# Nanobody mutations against a phosphohistidine phosphatase

The target is the phosphohistidine phosphatase of Candidatus Venteria ishoeyi.

Target sequence: MKTLILLRHAKSSWDHPGLSDFERPLNARGLKNAPKMGRRLAQRQLPIEQIISSPAKRALTTANIVAEQLQYPLSDIQQDAQIYEASVGDLMAVVQKFDDQLSCIMLVGHNPGLTSLSYYLTAYQVNNMPTCSLFCAEFDSERWENIHPASGQMTFFDYPKKIA

Starting nanobody, numbered sequentially: EVQLVESGGGLVQPGGSLRLSCTASGMTSSNYVMGWYRQAPGNQRELAATIYDNGFTNYADSVKGRFTISRDKNTVYLQMNSLKPEDTAVYYCHLFVWSRYEPPGHYWGQGTQVTVSS

The two are predicted to dock like this:
């Protein structure tokens, strides 16, 4: 069984006109929500074996903050440029190359690709993945390359404004 | 504007067959998935079958081996064989559209009634 956790980066700032999109930092709301969602993820006690992130500053910063809450070593976070502004096809290529010895992986990325991928993989409609939201799917497969459309079972969808 | 035009529902005896069709138009992207969901009275809408742009198909366990989904460009077909009373439902054509930079869209037909009854 394979478990994929999709994390959309936390809210970013538009207050830095001299920075490229790639370099845009989190804003104050993003900095509040990232540790909050990291703590909620930690409470689920999922055996996350790898975090793979877009290298964009807002995604990598979100990944670092969430990893701290998980007590996951920051130096173990991998970056994959293919996740930055990725389409569904790009994201599928990333997922299908994951190491088969790893069963639980978190991918940190961007919309609209993550929202589209969540439906593509599970046929579970969430309409939109808000910033800093978590979408988790399980697949009855021993190999990441064999994950196919609509084969995943959504196990949870969580986001900052969700009231338990 | 996205439009879905459905046809093919009706009344049939157990063991019979029906063929549904749905034609989609007005999509702003060539990336889309078409399928059929169904809703029996008092139940939530559930997936019956989907077909992807690469030809991959997926079926609910309850219809595997009896239903066949196929696609010709922007028209999707659902061939329903060996129909059972529990297949009685409103069948909705579904279209999921995505692109690299715009939010994805979900679109639904008006539904067509399928009734399996002796």
């Amino acid at each position: 069984m394979k478990t994929l956790i999709l994390l959309r980066h936390a809210k970013s700032s538009w207050d830095h006109p001299g920075l490229s999109d790639f370099e845009r930092p989190l804003n104050a709301r993003g900095l509040k929500n990232a540790p909050k969602m990291g703590r909620r993820l930690a409470q689920r006690q999922l055996p996350i074996e790898q975090i793979i992130s877009s290298p964009a500053k807002r995604a990598l910063t979100t990944a670092n903050i969430v990893a701290e809450q998980l007590q996951y070593p920051l130096s173990d976070i991998q970056q994959d440029a293919q996740i930055y502004e990725a389409s569904v096809g790009d994201l599928m290529a990333v997922v299908q190359k994951f190491d088969d010895q790893l069963s639980c992986i978190m991918l940190v990325g961007h919309n609209p690709g993550l929202t589209s991928l969540s439906y593509y993989l599970t046929a579970y409609q969430v309409n939109n993945m808000p910033t800093c939201s978590l979408f988790c799917a399980e697949f009855d497969s021993e190999r990441w390359e064999n994950i196919h459309p609509a084969s995943g079972q959504m196990t949870f969808f969580d986001y900052p404004k969700k009231i338990a | 504007e996205v439009q879905l035009v459905e046809s093919g529902g009706g009344l049939v005896q157990p063991g019979g067959s029906l063929r549904l069709s749905c034609t989609a138009s007005g999509m702003t992207s060539s990336n889309y998935v078409m399928g059929w969901y169904r809703q029996a009275p008092g139940n939530q809408r559930e997936l019956a079958a989907t077909i992807y742009d690469n030809g991959f198909t997926n079926y609910a366990d309850s219809v595997k081996g009896r239903f066949t989904i196929s696609r010709d460009k922007n028209t999707v077909y659902l061939q329903m064989n060996s129909l059972k009373p529990e297949d009685t439902a409103v069948y909705y054509c579904h279209l999921f559209v995505w692109s690299r930079y715009e939010p994805p869209g979900h679109y639904w037909g008006q539904g067509t009634q399928v009734t399996v009854s002796s």

All structures and binding outcomes here are computed predictions, not measurements.

## CDR3 and the CDR2 aromatics

Problem: Binder V97, in CDR3, has no steady target contact. Does V97->T leave predicted binding unchanged?

Solution: No, it falls sharply, and no reliable pose emerges. Contacts don't explain this; valine may support the loop's shape better than polar threonine.

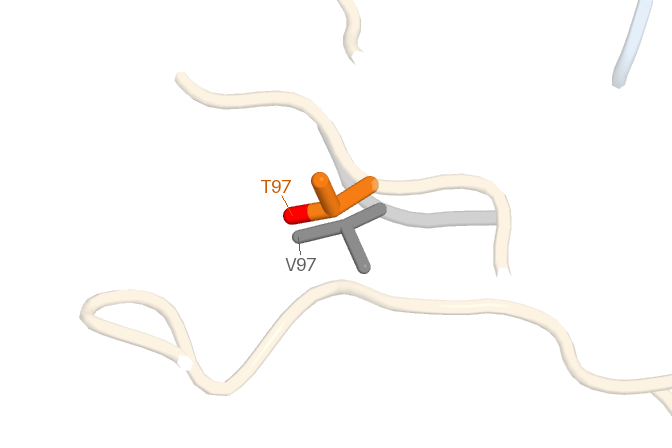
V97->T, with no target residue close enough to draw; close-ups show old side chains gray, new ones orange and target residues blue. In every panel, a dashed line is a polar contact in that particular model; the text counts only contacts that most of the models share.

Problem: Binder F56 (CDR2) rests on target H148 and P149, and binder P104 (CDR3) on target T115 and S116. Is predicted binding tighter or looser with F56->M and P104->H?

Solution: Much looser, with no dependable placement. Losing either the aromatic ring or proline's rigidity could be responsible.

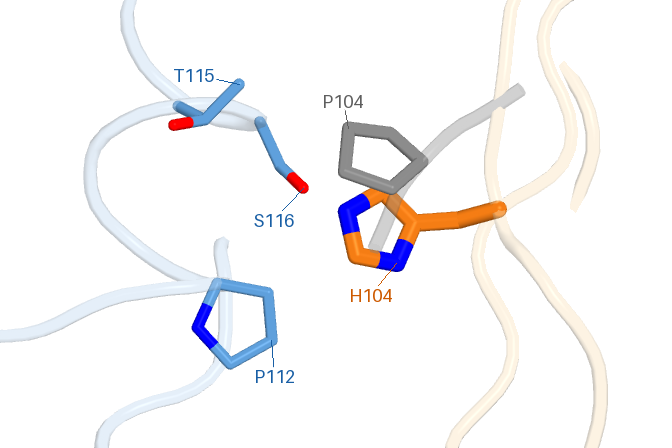
P104->H, overlaid on the earlier pose, with target P112, T115 and S116.

Problem: Binder Y52 (CDR2) lies against target Y120, P149 and A150 and hydrogen-bonds to Y120's backbone. Is the Y52->F variant predicted to bind more strongly than the running best?

Solution: Yes, and it becomes the running best. Phenylalanine loses the hydrogen bond but keeps all three neighbours, suggesting that this largely nonpolar patch mainly needs the ring.

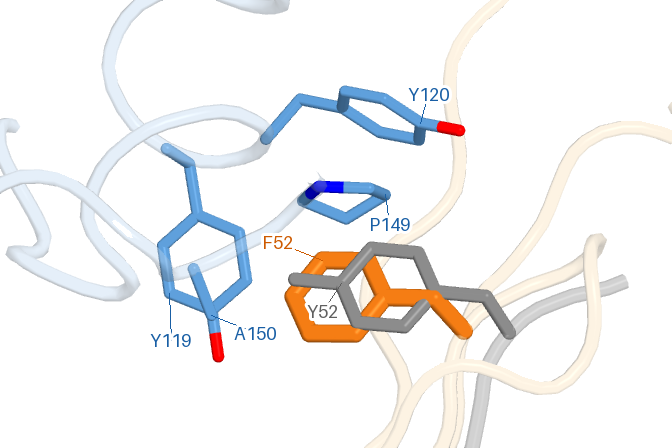
Y52->F with target Y119, Y120, P149 and A150.

## CDR1, CDR2 and the edge near target Q125

Problem: Binder V33 (CDR1) has no steady contact, while binder H106 (CDR3) sits against target Y119 and Q125. Do V33->I and H106->Y leave predicted binding unchanged?

Solution: No, it rises, and both carry forward. I33 makes no lasting contact, and Y106 keeps histidine's partners, perhaps covering them better with its larger ring. Binder H94 takes over from Y37 in hydrogen-bonding to target Y119, binder F96 reaches target Y120, and binder N58 loosens from target A150. Neither mutation can be credited alone.

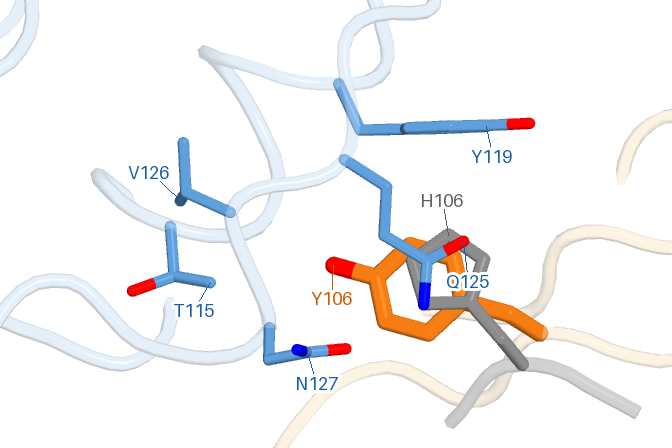
H106->Y with target Y119, Q125 and nearby residues.

Problem: Binder N31 (CDR1) has no regular partner, F52 covers target Y120, P149 and A150, and binder N54 (CDR2) grazes target Y120 and P149. Do N31->D, F52->Y and N54->R tighten or loosen predicted binding?

Solution: Neither; it is about the same, and the running best stands. Y52 keeps the ring contacts, neither new charge finds a steady partner, and binder N58 settles against target A150. Opposing effects could be cancelling.

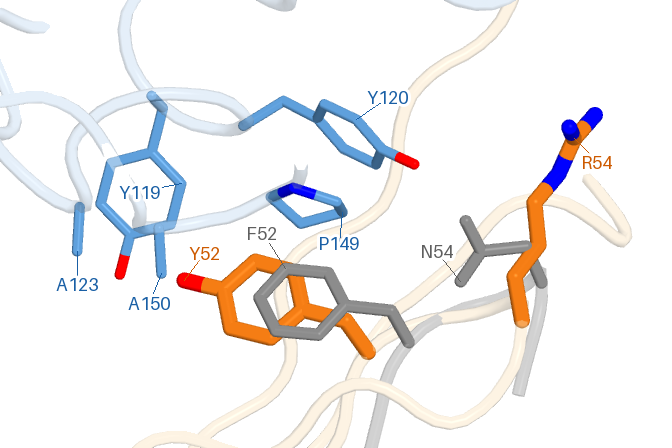
F52->Y and N54->R with target Y120, P149, A150 and nearby residues.

Problem: In the running best, binder F56 leans on target H148. Is the F56->L variant a stronger predicted binder?

Solution: No, far weaker. Leucine makes no steady contact, and binder F96 loses target Y120. A flat aromatic face probably suits the histidine ring better than a branched chain does.

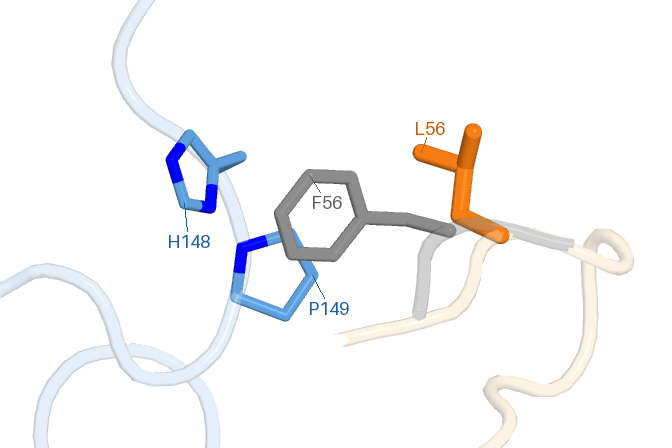
F56->L with target H148 and P149.

Problem: Binder N31 makes no lasting target contact. Does N31->D alone leave predicted binding unchanged?

Solution: Yes, essentially, and it is not kept. Aspartate also finds no partner, so its charge probably matters little here.

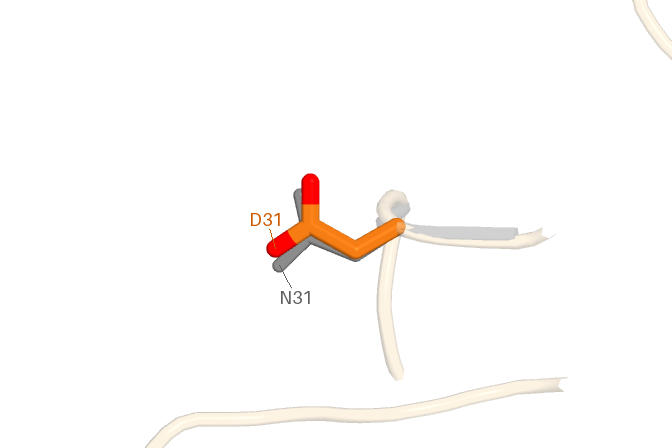
N31->D, with no target residue close enough to draw.

Problem: Binder N54 only brushes target Y120 and P149. Is predicted binding tighter or looser with N54->R alone?

Solution: Looser. Arginine finds no steady partner, binder F96 loses target Y120, and binder P104 loses target S116. The long, charged chain may disturb the fit, though the earlier neutral combination suggests that its cost depends on context.

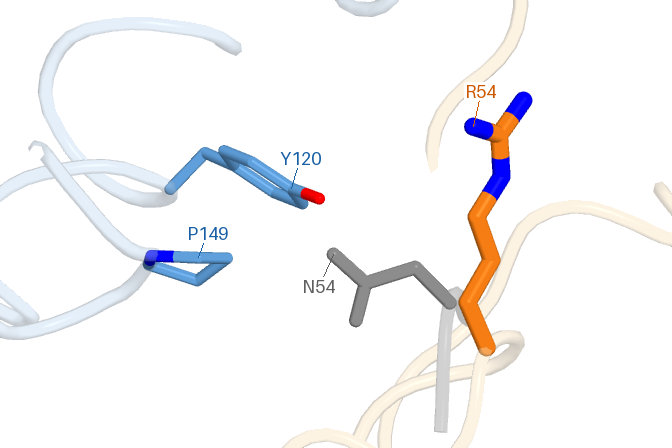
N54->R with target Y120 and P149.

## Around target Y119 and Y120

Problem: Binder F56 touches target H148, binder W98 (CDR3) covers target V88, S116 and Y120, and binder Y106 meets target Y119 and Q125. Do F56->Y, W98->Y and Y106->R make a stronger predicted binder?

Solution: No, a weaker one. Y56 hydrogen-bonds to target H148, R106 bonds to the target backbone at V126 and N127, and binder Y37 bonds to target Y119 and Q125. However, the smaller Y98 misses target S116, as does binder P104, while binder D53 and F96 lose target Y120. The new bonds apparently cannot offset the lost central contacts.

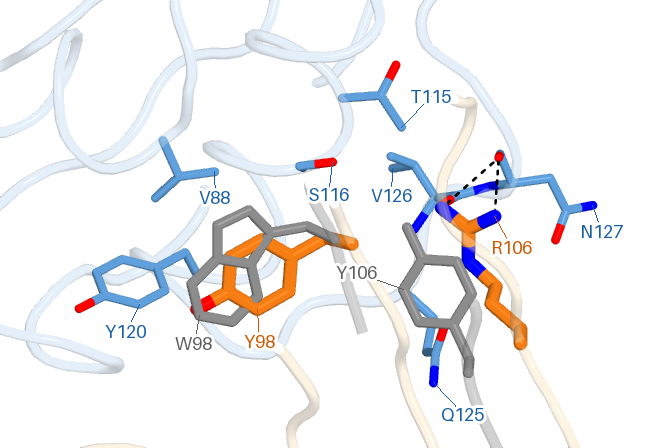
Y106->R and W98->Y with target V88, S116, Y120, V126 and N127.

Problem: In CDR3, binder H94 hydrogen-bonds to target Y119, and binder P103 skims target P112. Do H94->A and P103->R leave predicted binding unchanged?

Solution: No, it drops steeply, without a trustworthy pose. Alanine cannot make histidine's bond, and replacing proline may slacken the loop; either could be the cause.

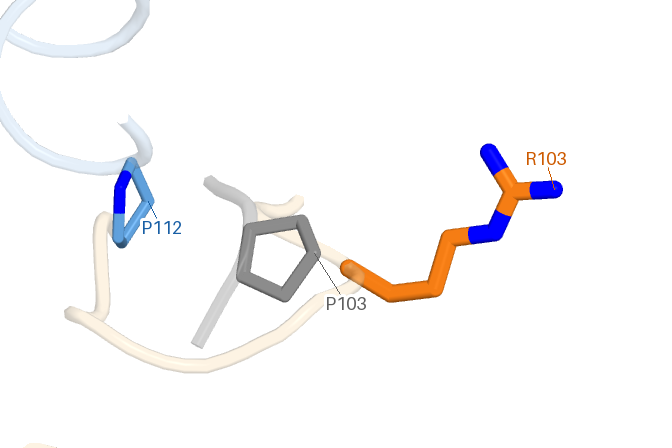
P103->R, overlaid on the earlier pose, with target P112.

Problem: Binder D53 (CDR2) hydrogen-bonds to target Y120, and binder F96 (CDR3) nestles against target S116, Y119 and Y120. Do D53->F and F96->L tighten or loosen predicted binding?

Solution: They loosen it greatly, leaving no convincing pose. The pair removes both a hydrogen-bond acceptor and an aromatic ring beside the target's tyrosines, and either loss may matter.

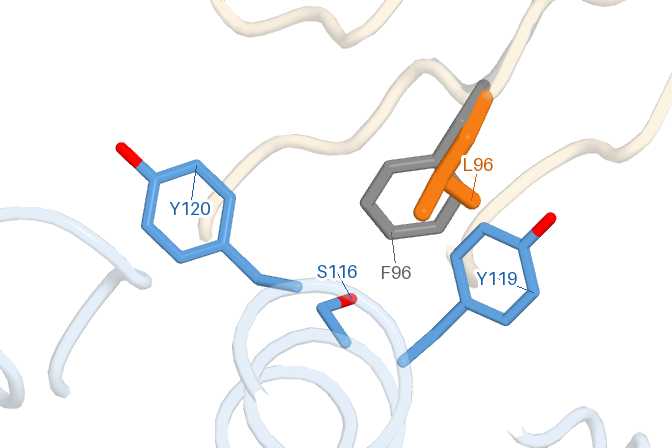
F96->L, overlaid on the earlier pose, with target S116, Y119 and Y120.

Problem: Binder F52 contacts target Y120, P149 and A150, binder Y101 (CDR3) target E85, and binder Y106 target Y119 and Q125. Is the variant with F52->Y, Y101->G and Y106->H a stronger predicted binder?

Solution: No, much weaker. The pose shifts: Y52 now meets target G89, M92, Q96 and Y120, G101 has no steady contact, and H106 only grazes the target. Binder D53, F56 and H94 lose their holds. Since Y52 and H106 both occur in the starting design, the flexible, ringless glycine is the likeliest cause, though it is not tested alone.

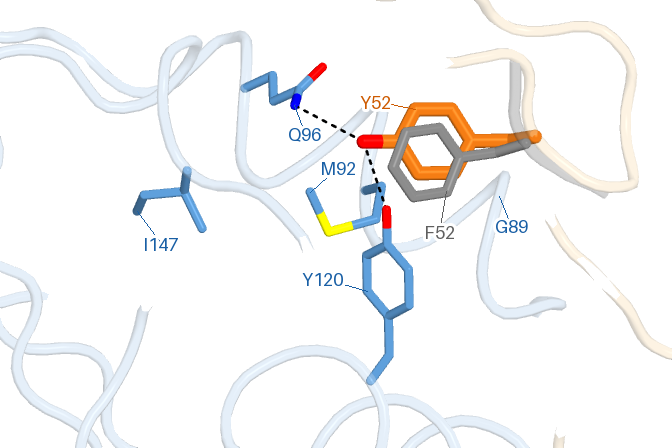
F52->Y, with the old binder overlaid on the new pose, and target G89, M92, Q96 and Y120.

Problem: Binder F52 and F96 both touch target Y120, and F96 also meets target S116 and Y119. Do F52->Y and F96->N leave predicted binding unchanged?

Solution: No, it falls heavily, and the pose is unresolved. Tyrosine at 52 is tolerated elsewhere, so suspicion falls on small, polar asparagine, which cannot replace a ring against the target's tyrosines.

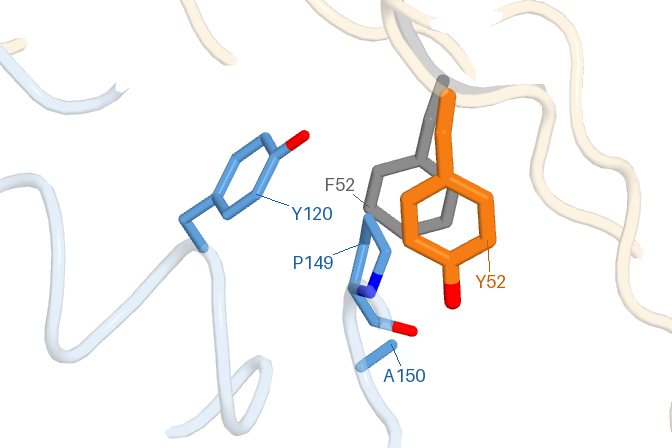
F52->Y, overlaid on the earlier pose, with target Y120, P149 and A150.

## CDR2 and the CDR3 arginine

Problem: In CDR2, binder F52 lies on target Y120, P149 and A150, binder T57 has no steady contact, and binder N58 grazes target A150. Is predicted binding tighter or looser with F52->Y, T57->I and N58->V?

Solution: Tighter, and all three enter the running best. Y52 keeps the same partners, I57 makes no lasting contact, and V58 brushes target P149 and A150. Contacts explain little here, although the nonpolar, branched residues may steady the strand.

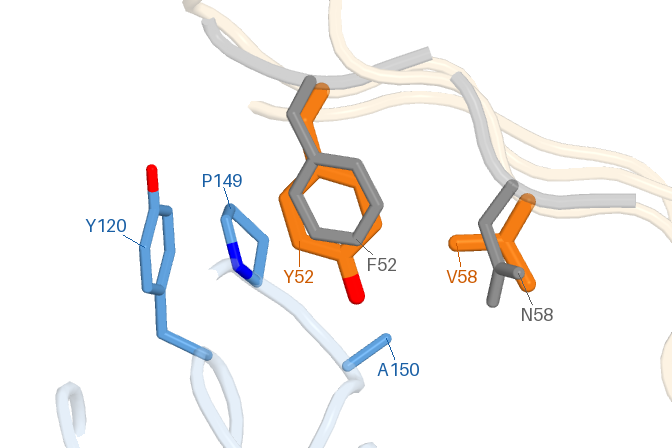
F52->Y and N58->V with target Y120, P149 and A150.

Problem: Binder F56 touches target H148. Binder R100 (CDR3) forms a salt bridge with target D90, hydrogen-bonds to target E85's backbone and rests on target S87. Do F56->L and R100->T make a stronger predicted binder?

Solution: No, a far weaker one. L56 does reach target H148 and P149, but short, uncharged T100 only skims the surface. Losing the salt bridge plausibly hurts, yet F56->L alone is already very costly, so arginine's share is unknown.

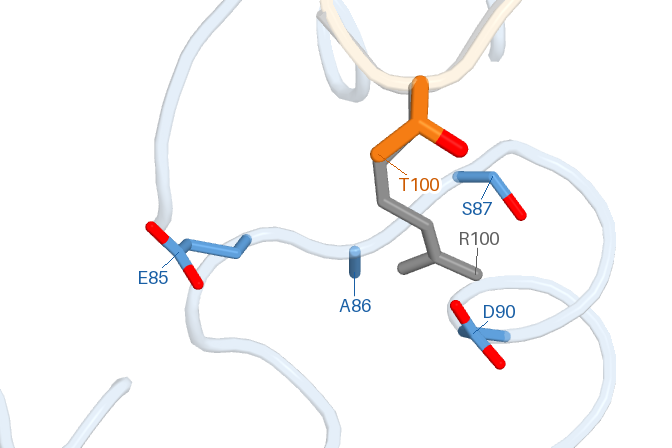
R100->T with target E85, A86, S87 and D90.

## What the target wants

The best design carries V33->I, T57->I, N58->V and H106->Y, with tyrosine restored at 52. It has a confidently modelled interface and is predicted to bind far better than the start.

Best design: EVQLVESGGGLVQPGGSLRLSCTASGMTSSNYIMGWYRQAPGNQRELAATIYDNGFIVYADSVKGRFTISRDKNTVYLQMNSLKPEDTAVYYCHLFVWSRYEPPGYYWGQGTQVTVSS

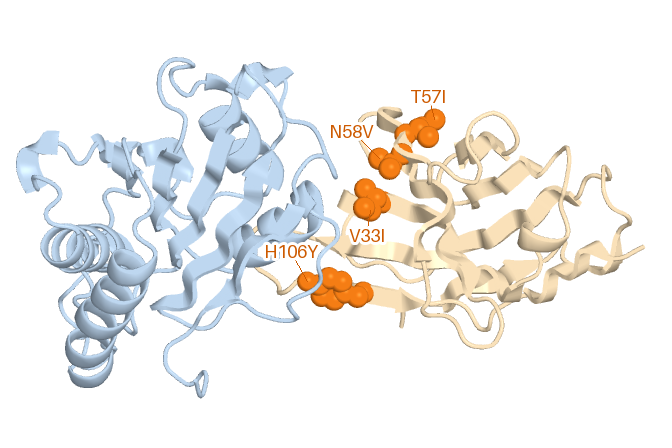
The whole complex, target pale blue and binder pale orange, with side chains that differ from the start as orange spheres.

The predictions favor aromatic cover around target S116, Y119 and Y120, supplied by binder F96, W98 and Y106. They accept phenylalanine or tyrosine at binder 52 against target Y120, P149 and A150, and prefer phenylalanine to leucine at binder 56 beside target H148.

They also favor keeping binder H94 and D53 for hydrogen bonds to target Y119 and Y120, binder R100 opposite target D90, binder Y101 on target E85, and binder P104 on target T115 and S116. The evidence for these comes from combined mutations, as does that for nonpolar residues at binder 33, 57 and 58.

The changes to avoid are trading interface rings for smaller side chains, adding an unpaired arginine at binder 54, and putting threonine at binder 97, where valine appears to matter even without steady target contact.